# Mutating a minibinder against Streptococcus agalactiae Asp3

The target was Asp3 from Streptococcus agalactiae, a component of the accessory Sec protein export system.

Target sequence: MILGECLVVKKRIQKVLWTDSSNVYLYGSTIKYLEHNRVFFENLRFSTGKTIKKWLSKTNFQANRTLPELTLLKPNHTYELVSKLTTVPEGCVIIQINFYNRQKEKIGFSIIRDHSSDFIVPDDTYFYDISLIGAGCISVEFCYLELFEVIETQEEKDGIELNSYVESSLPSELELIRTLIAFSKDKK

Starting binder sequence: QRLRLTARQLRLARRRARLVRRRYREQLAVYRANGGGDPAERRRIQRNYRRDPDALVRFVRRLAQ

A model of the two together, with the target as the first chain:
């Protein structure tokens, strides 16, 4: 067994709840607050592409009297978002993370698929939101989201796993950094 | 300046590179699903594509410290 097959560890940094009707699409919607912080949202006429609910990492407290729901994330670091929700029909909600710079310009986004996805926070990110977006959705039963920090593990032992790549053996995924890598020389 | 990476560091770099590539594919897929034809969005996707190699380089340099 090769030591170091666990390349990363994941540490939970936040559990995100629906909480209240802040940034919820209310028009024509039925919202039931259930036990254990679960929330049922239904809208029989919900348009595809509209946001059902949004959470913010930054608010204007003085103007809106609201506090941010989301913790800050480090640029150029990897996180995982896990979702616990069910929808009718199945798979009809898109979870999107939108990233913004200090000028409030959208500089990127990530889509969370299959209840869980890793994502990278772009450089220059100052704040972000998480949006639940309808894609033919009638109803959602929402439990929570969880954010994990993805932390790269380090070598724990001296010199055992030496870099032996020759240039011809570089995986295609690493082509972008080929010019950065010192390769082992070929032997004939 | 070239970097000597361990096998573990290269596996970590490979993991990161796959995430970067998936993000581009997702952004392009969303753009196409929306019909395309939005010059501002097209420029933003292209800018992100050009910046991701630099972010990958910075990640790899961090691993090599």
């Amino acid at each position: 067994m090769i030591l170091g097959e666990c390349l990363v560890v994941k540490k939970r940094i936040q559990k995100v709840l629906w909480t209240d009707s802040s940034n919820v699409y209310l028009y024509g919607s039925t919202i039931k607050y259930l036990e254990h912080n679960r929330v049922f949202f239904e809208n029989l006429r919900f348009s595809t592409g509209k946001t059902i609910k949004k959470w913010l990492s930054k608010t204007n407290f003085q103007a809106n009297r609201t506090l941010p729901e989301l913790t800050l994330l480090k640029p150029n670091h990897t996180y995982e978002l896990v979702s616990k929700l069910t929808t009718v029909p199945e798979g009809c909600v898109i979870i999107q993370i939108n990233f913004y710079n200090r000028q409030k310009e959208k500089i990127g986004f990530s889509i969370i698929r299959d209840h869980s996805s890793d994502f990278i926070v772009p450089d220059d990110t100052y704040f972000y939101d998480i949006s639940l977006i309808g894609a033919g959705c009638i109803s959602v039963e929402f439990c929570y989201l969880e954010l994990f920090e993805v932390i790269e593990t380090q070598e724990e032992k001296d010199g055992i796993e030496l870099n032996s790549y020759v240039e011809s053996s570089l995986p295609s995924e690493l082509e972008l950094i080929r010019t950065l890598i010192a390769f082992s020389k070929d032997k004939k | 300046q070239r970097l000597r990476l361990t096998a573990r560091q290269l596996r970590l770099a490979r993991r990161r590179a796959r995430l970067v590539r998936r993000r581009y594919r997702e952004q392009l897929a969303v753009y196409r699903a929306n019909g395309g034809g939005d010059p501002a969005e097209r420029r933003r996707i292209q800018r992100n594509y050009r910046r991701d190699p630099d972010a990958l380089v910075r990640f790899v340099r961090r691993l090599a410290q």

The site on Asp3 took in the strands around Phe109 and Ile120, a loop around Asn163, and a largely helical stretch from Ser172 to Ala182. The 65-residue binder met it with an N-terminal loop and two helices. All structures here were predicted, and each effect came from comparing computed interfaces rather than from measurement. Mutations always refer to the binder, and each variant was built on and compared with the working design, the best one up to that point.

1. Thr6Val + Leu10Met was a far poorer predicted binder. Thr6, in the loop, had hydrogen-bonded to target Glu155, while Leu10, in the first helix, lay against target Asn163 and Tyr165. The variant could not be placed reliably, so there were no new contacts to interpret, and it was dropped.

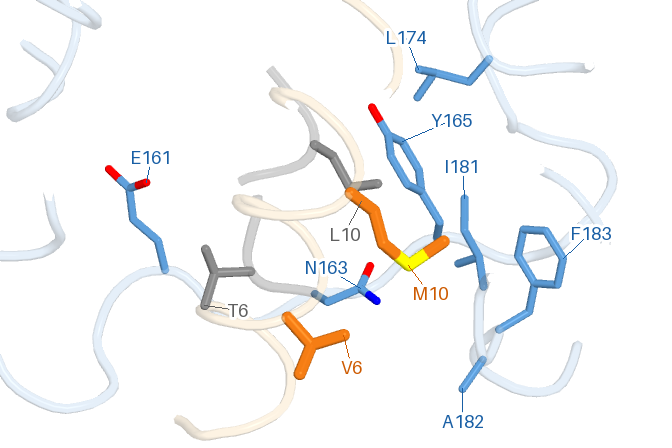
Thr6Val + Leu10Met overlaid on the earlier pose near target Asn163 and Tyr165, with old side chains gray, new ones orange and target residues blue. Throughout, dashed lines are the polar contacts of just the one model drawn; a bond that most other predictions lack is treated as absent in the text.

2. Asn48Trp, in the second helix, gave a far better predicted binder and became the working design. The asparagine had hydrogen-bonded to the backbone of target Ile107, whereas the tryptophan lay across target Lys106, Ile107, Gly108 and Phe109. Glycine leaves a strand's surface open, and a broad indole ring probably covered that patch better than a small amide could.

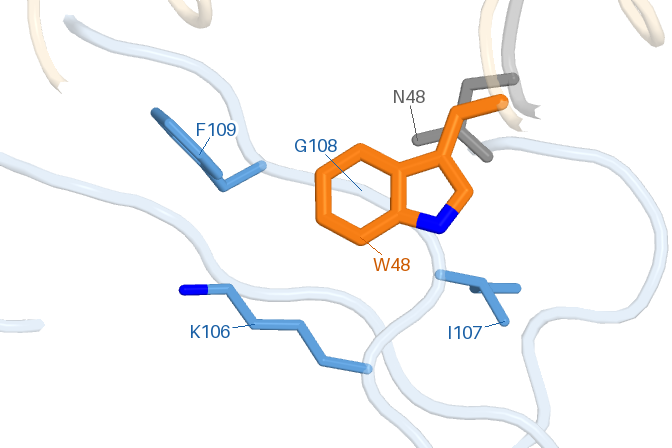
Asn48Trp beside target Lys106, Ile107, Gly108 and Phe109.

3. Leu3Tyr + Glu26Asp was predicted to be harmless but brought no gain, and was not kept. In the loop, Tyr3 preserved the backbone hydrogen bonds to target Leu180 and Ala182 and added packing against that leucine. In the first helix, Asp26 stayed against target Ile111 and formed a salt bridge with target Arg113. Losses elsewhere, including binder Leu5's contact with target Ile181, may have offset these additions.

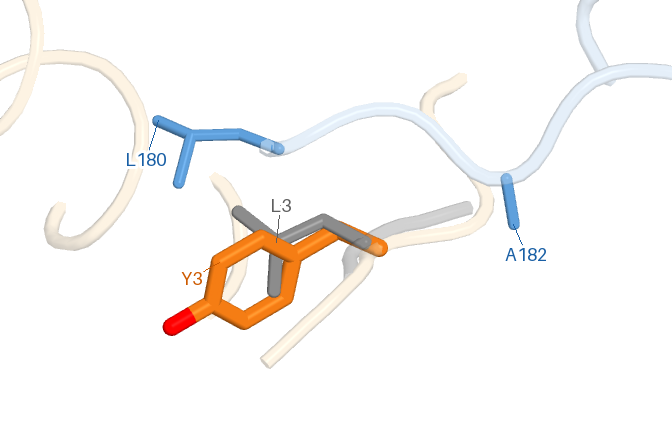
Leu3Tyr beside target Leu180 and Ala182.

4. Glu26Asp + Trp48Asn was predicted to be very harmful. Asp26 made the same contacts as in variant 3, while Asn48 exchanged the ring's broad packing for its old hydrogen bond to target Ile107. Since variant 2 had isolated position 48, losing the tryptophan was the likely cause.

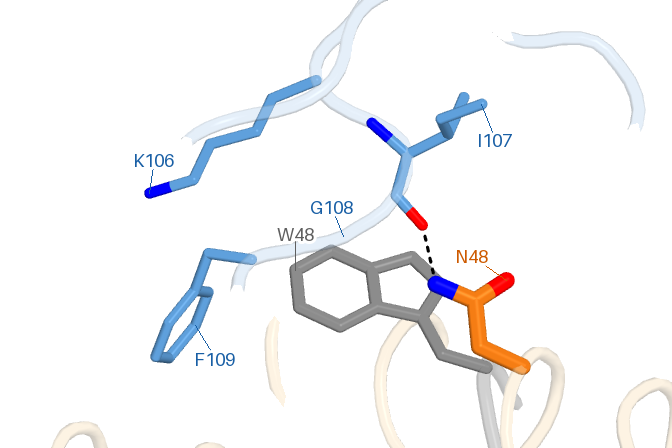
Trp48Asn with target Lys106 through Phe109.

5. Val30Ala + Arg51Asn + Ala55Val made a poorer predicted binder. In the first helix, Ala30 still reached target Phe109 but no longer Ile111. In the second, Asn51 gave up a salt bridge to target Asp124, and Val55 traded a backbone hydrogen bond with target Asn76 for packing against target Ile120. Any of these could have contributed.

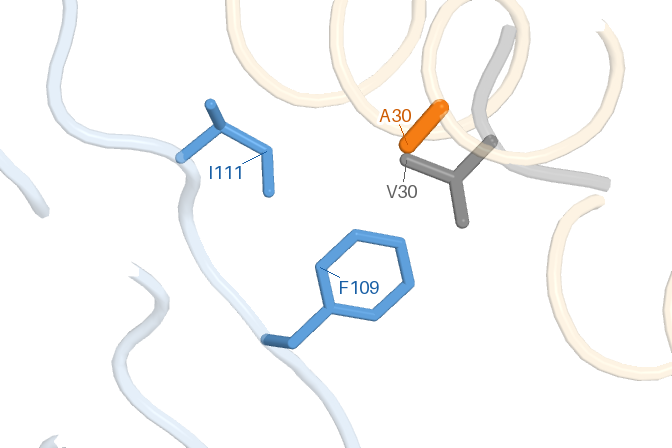
Val30Ala near target Phe109 and Ile111.

6. With Leu3Tyr + Trp48Phe, the design became a much poorer predicted binder. No dependable pose emerged to show what became of the loop's hydrogen bonds or the ring's packing around target Gly108. Tyr3 had been tolerated in variant 3, which suggested that the smaller phenyl ring could not stand in for the indole.

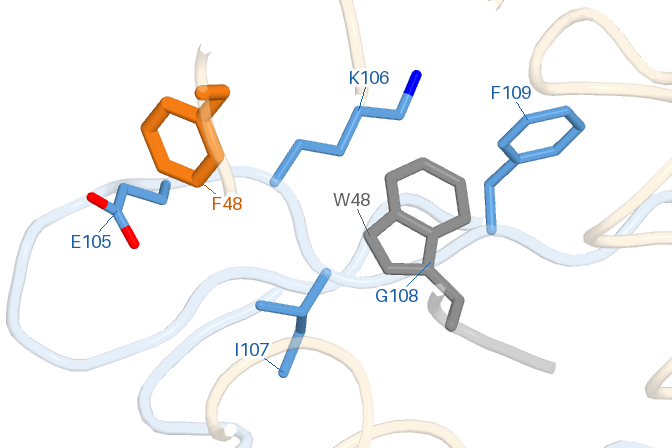
Trp48Phe overlaid on the earlier pose, with target Glu105 through Phe109.

7. Leu19Trp + Arg22Lys + Trp48Glu was predicted to be strongly harmful, and the binder's placement became uncertain. In the first helix, Leu19 had rested against target Asp118 and Ile120, and Arg22 had hydrogen-bonded to that aspartate's backbone. Replacing the binder's Trp48 with a carboxylate was a plausible cause, although crowding at position 19 could also have mattered.

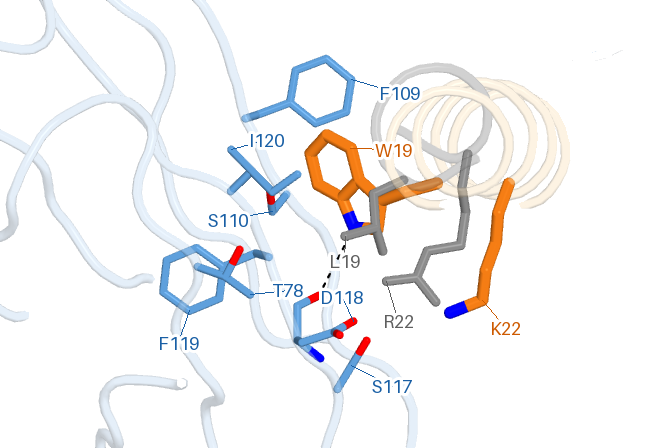
Leu19Trp + Arg22Lys near target Asp118, Phe119 and Ile120.

8. Leu5Phe + Arg14Ala + Val57Lys was predicted to be helpful, and all three entered the working design. In the loop, Phe5 kept its packing against target Ile181 and extended its backbone hydrogen bonding with target Asn163. Lys57, in the second helix, stayed against target Leu180 and added a hydrogen bond to target Thr179, as a long aliphatic chain with a polar tip can. Ala14, in the first helix, lost a salt bridge to target Glu173 and only grazed the surface. The gains apparently outweighed that loss, but no single mutation could be credited.

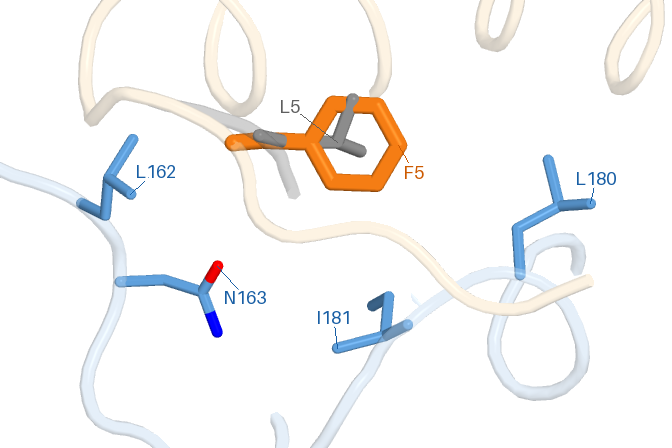
Leu5Phe among target Leu162, Asn163, Leu180 and Ile181.

9. Gln9Arg + Glu26Trp, both in the first helix, yielded a far poorer predicted binder with no trustworthy pose. Gln9 had lacked a stable partner, whereas Glu26 had lain against target Ile111 and hydrogen-bonded to its backbone. Tryptophan may have been too bulky there, though an effect of the added arginine could not be excluded.

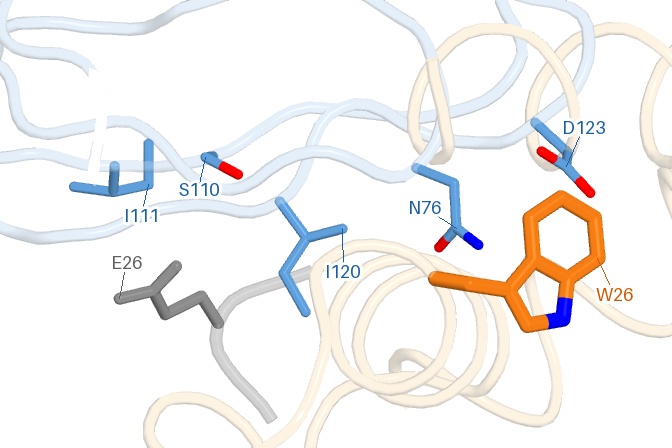
Glu26Trp overlaid on the earlier pose, with target residues including Ser110 and Ile111.

10. Gln27Met, in the first helix, was predicted to be very harmful. Both side chains lay against target Phe109, but only glutamine hydrogen-bonded to its backbone. As the two are similar in length, the amide's bond to the strand seemed to be what mattered.

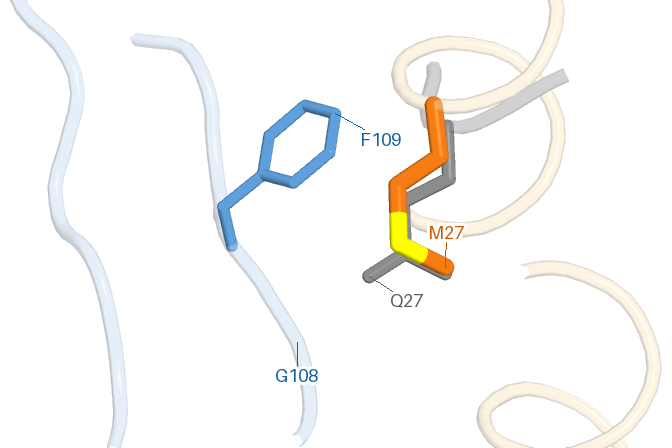
Gln27Met beside target Gly108 and Phe109.

11. Arg4Lys + Leu19Gln + Val60Asn was a far poorer predicted binder and could not be positioned with confidence. Arg4, in the loop, had touched target Leu162 and bonded to the backbone of target Asn163. Leu19 had covered target Ile120, and Val60, in the second helix, target Ile177 and Leu180. Polar amides probably suited these nonpolar patches badly, but the mutations were not separated.

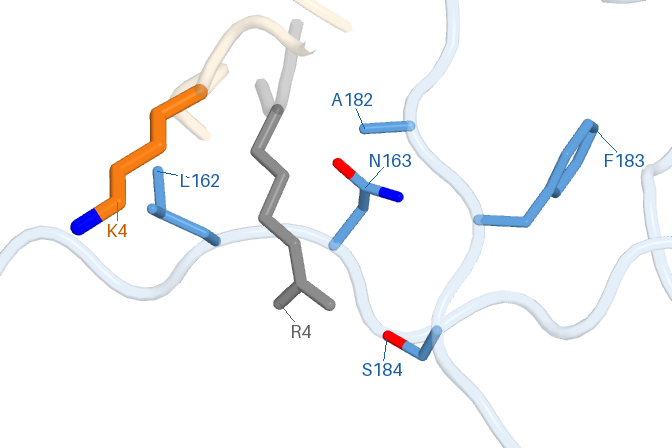
Arg4Lys overlaid on the earlier pose near target Leu162 and Asn163.

12. Tyr24Arg, in the first helix, was predicted to be strongly harmful. Neither residue touched the target consistently, so direct contacts did not explain the result. Binder Arg2 and Arg8 lost hydrogen bonds to the backbones of target Ile181 and Cys6, respectively, perhaps reflecting an indirect effect on the binder's shape.

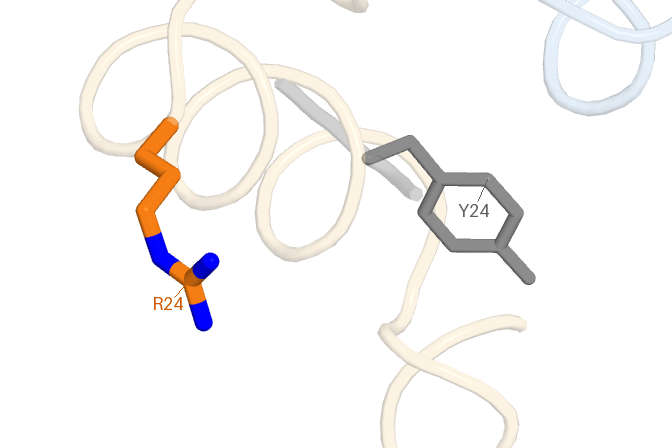
Tyr24Arg with the old binder overlaid on the new pose and no target residue close enough to draw.

13. Arg8Gln + Arg23Glu, both in the first helix, produced a poorer predicted binder, and the pose shifted. Arg8 had hydrogen-bonded to target Cys6, Leu7 and Thr153, while Gln8 merely touched target Gln154. Glu23 bonded to target Ser110 but gave up packing against target Phe109 and Pro122 and a bond to the backbone of target Ile120. The shorter replacements probably lacked arginine's reach and capacity to donate hydrogen bonds.

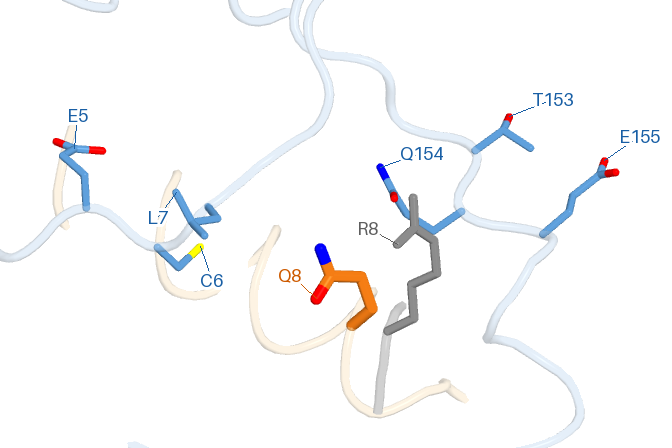
Arg8Gln near target Cys6, Leu7, Thr153 and Gln154.

14. Leu3Tyr + Arg43Ala was a better predicted binder and became the working design. Tyr3 kept the backbone bonds to target Leu180 and Ala182, and position 43, in the second helix, had no lasting target contact before or after. Binder Arg2 gained a hydrogen bond to the backbone of target Arg178, but contacts at the mutated positions did not explain the improvement.

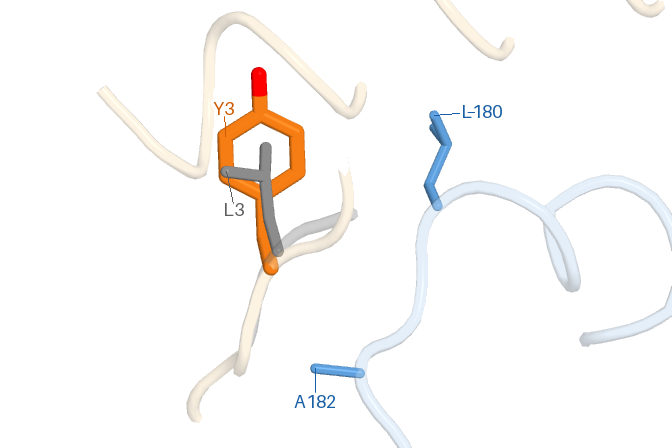
Leu3Tyr with target Leu180 and Ala182.

15. Phe5Ile + Arg51Leu was predicted to be very harmful. Ile5 retained the backbone pairing with target Asn163 but lost the ring's packing against target Leu180 and Ile181. Arg51 had by now been bonding to the backbone of target Ile107 and touching target Pro122, whereas Leu51 met target Leu176 instead. That new hydrophobic contact apparently could not make up for the losses.

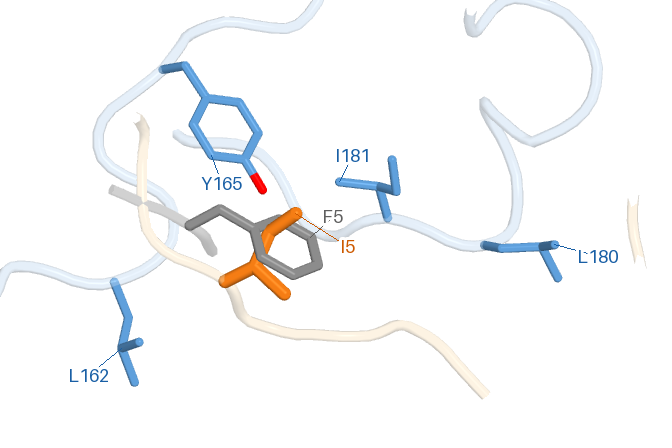
Phe5Ile among target Leu162, Tyr165, Leu180 and Ile181.

16. Ala7Tyr + Leu12Gln + Ala55Glu gave a poorer predicted binder. In the first helix, Tyr7 spread over the target loop from Gly159 to Tyr165, which alanine had scarcely reached, while Gln12 exchanged contact with target Leu7 for target Cys6. Glu55 lost the bond to target Asn76 and bonded to the backbone of target Asp123, bringing two negative charges together. Repulsion and lost hydrophobic packing may have outweighed the tyrosine's new contacts.

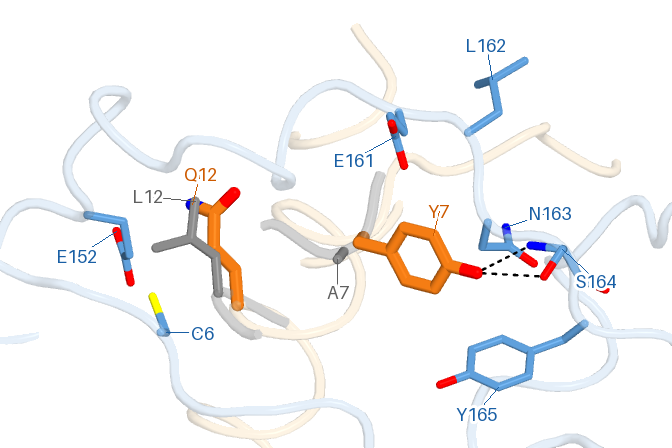
Ala7Tyr + Leu12Gln with target Cys6, Glu152 and Glu161 through Tyr165.

The best design was variant 14, a far better predicted binder than the start, carrying Leu3Tyr + Leu5Phe + Arg14Ala + Arg43Ala + Asn48Trp + Val57Lys.

Final binder sequence: QRYRFTARQLRLAARRARLVRRRYREQLAVYRANGGGDPAERARIQRWYRRDPDALKRFVRRLAQ

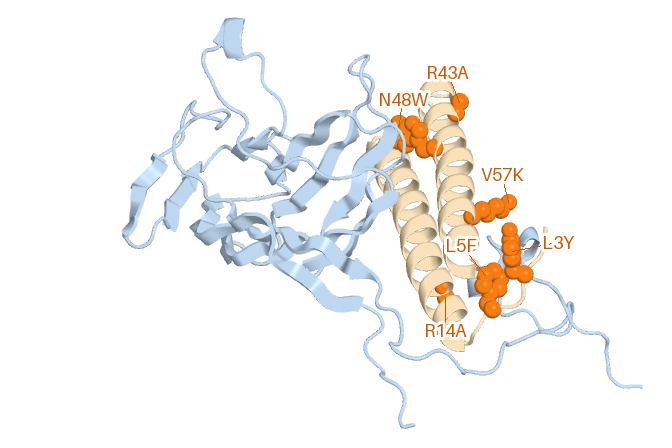
The final complex, with the target pale blue, the binder pale orange and side chains that differ from the start as orange spheres.

The predictions most clearly favored tryptophan at binder position 48, covering target Ile107 to Phe109, and a hydrogen-bonding glutamine at 27 on the same strand. They also favored tyrosine over arginine at 24, despite its lack of target contact. Evidence from combined mutations was less direct. It favored a binder loop pairing with the target backbone through positions 3 and 5, with an aromatic ring at 5, along with arginines at 8, 23 and 51 and nonpolar side chains at 12, 19, 30 and 60. Lysine at 57 fitted beside target Leu180. The predictions argued against smaller side chains at 48 or losing the amide at 27 and, more tentatively, against bulk at 26, polar groups on the hydrophobic patches, and an acidic side chain beside target Asp123.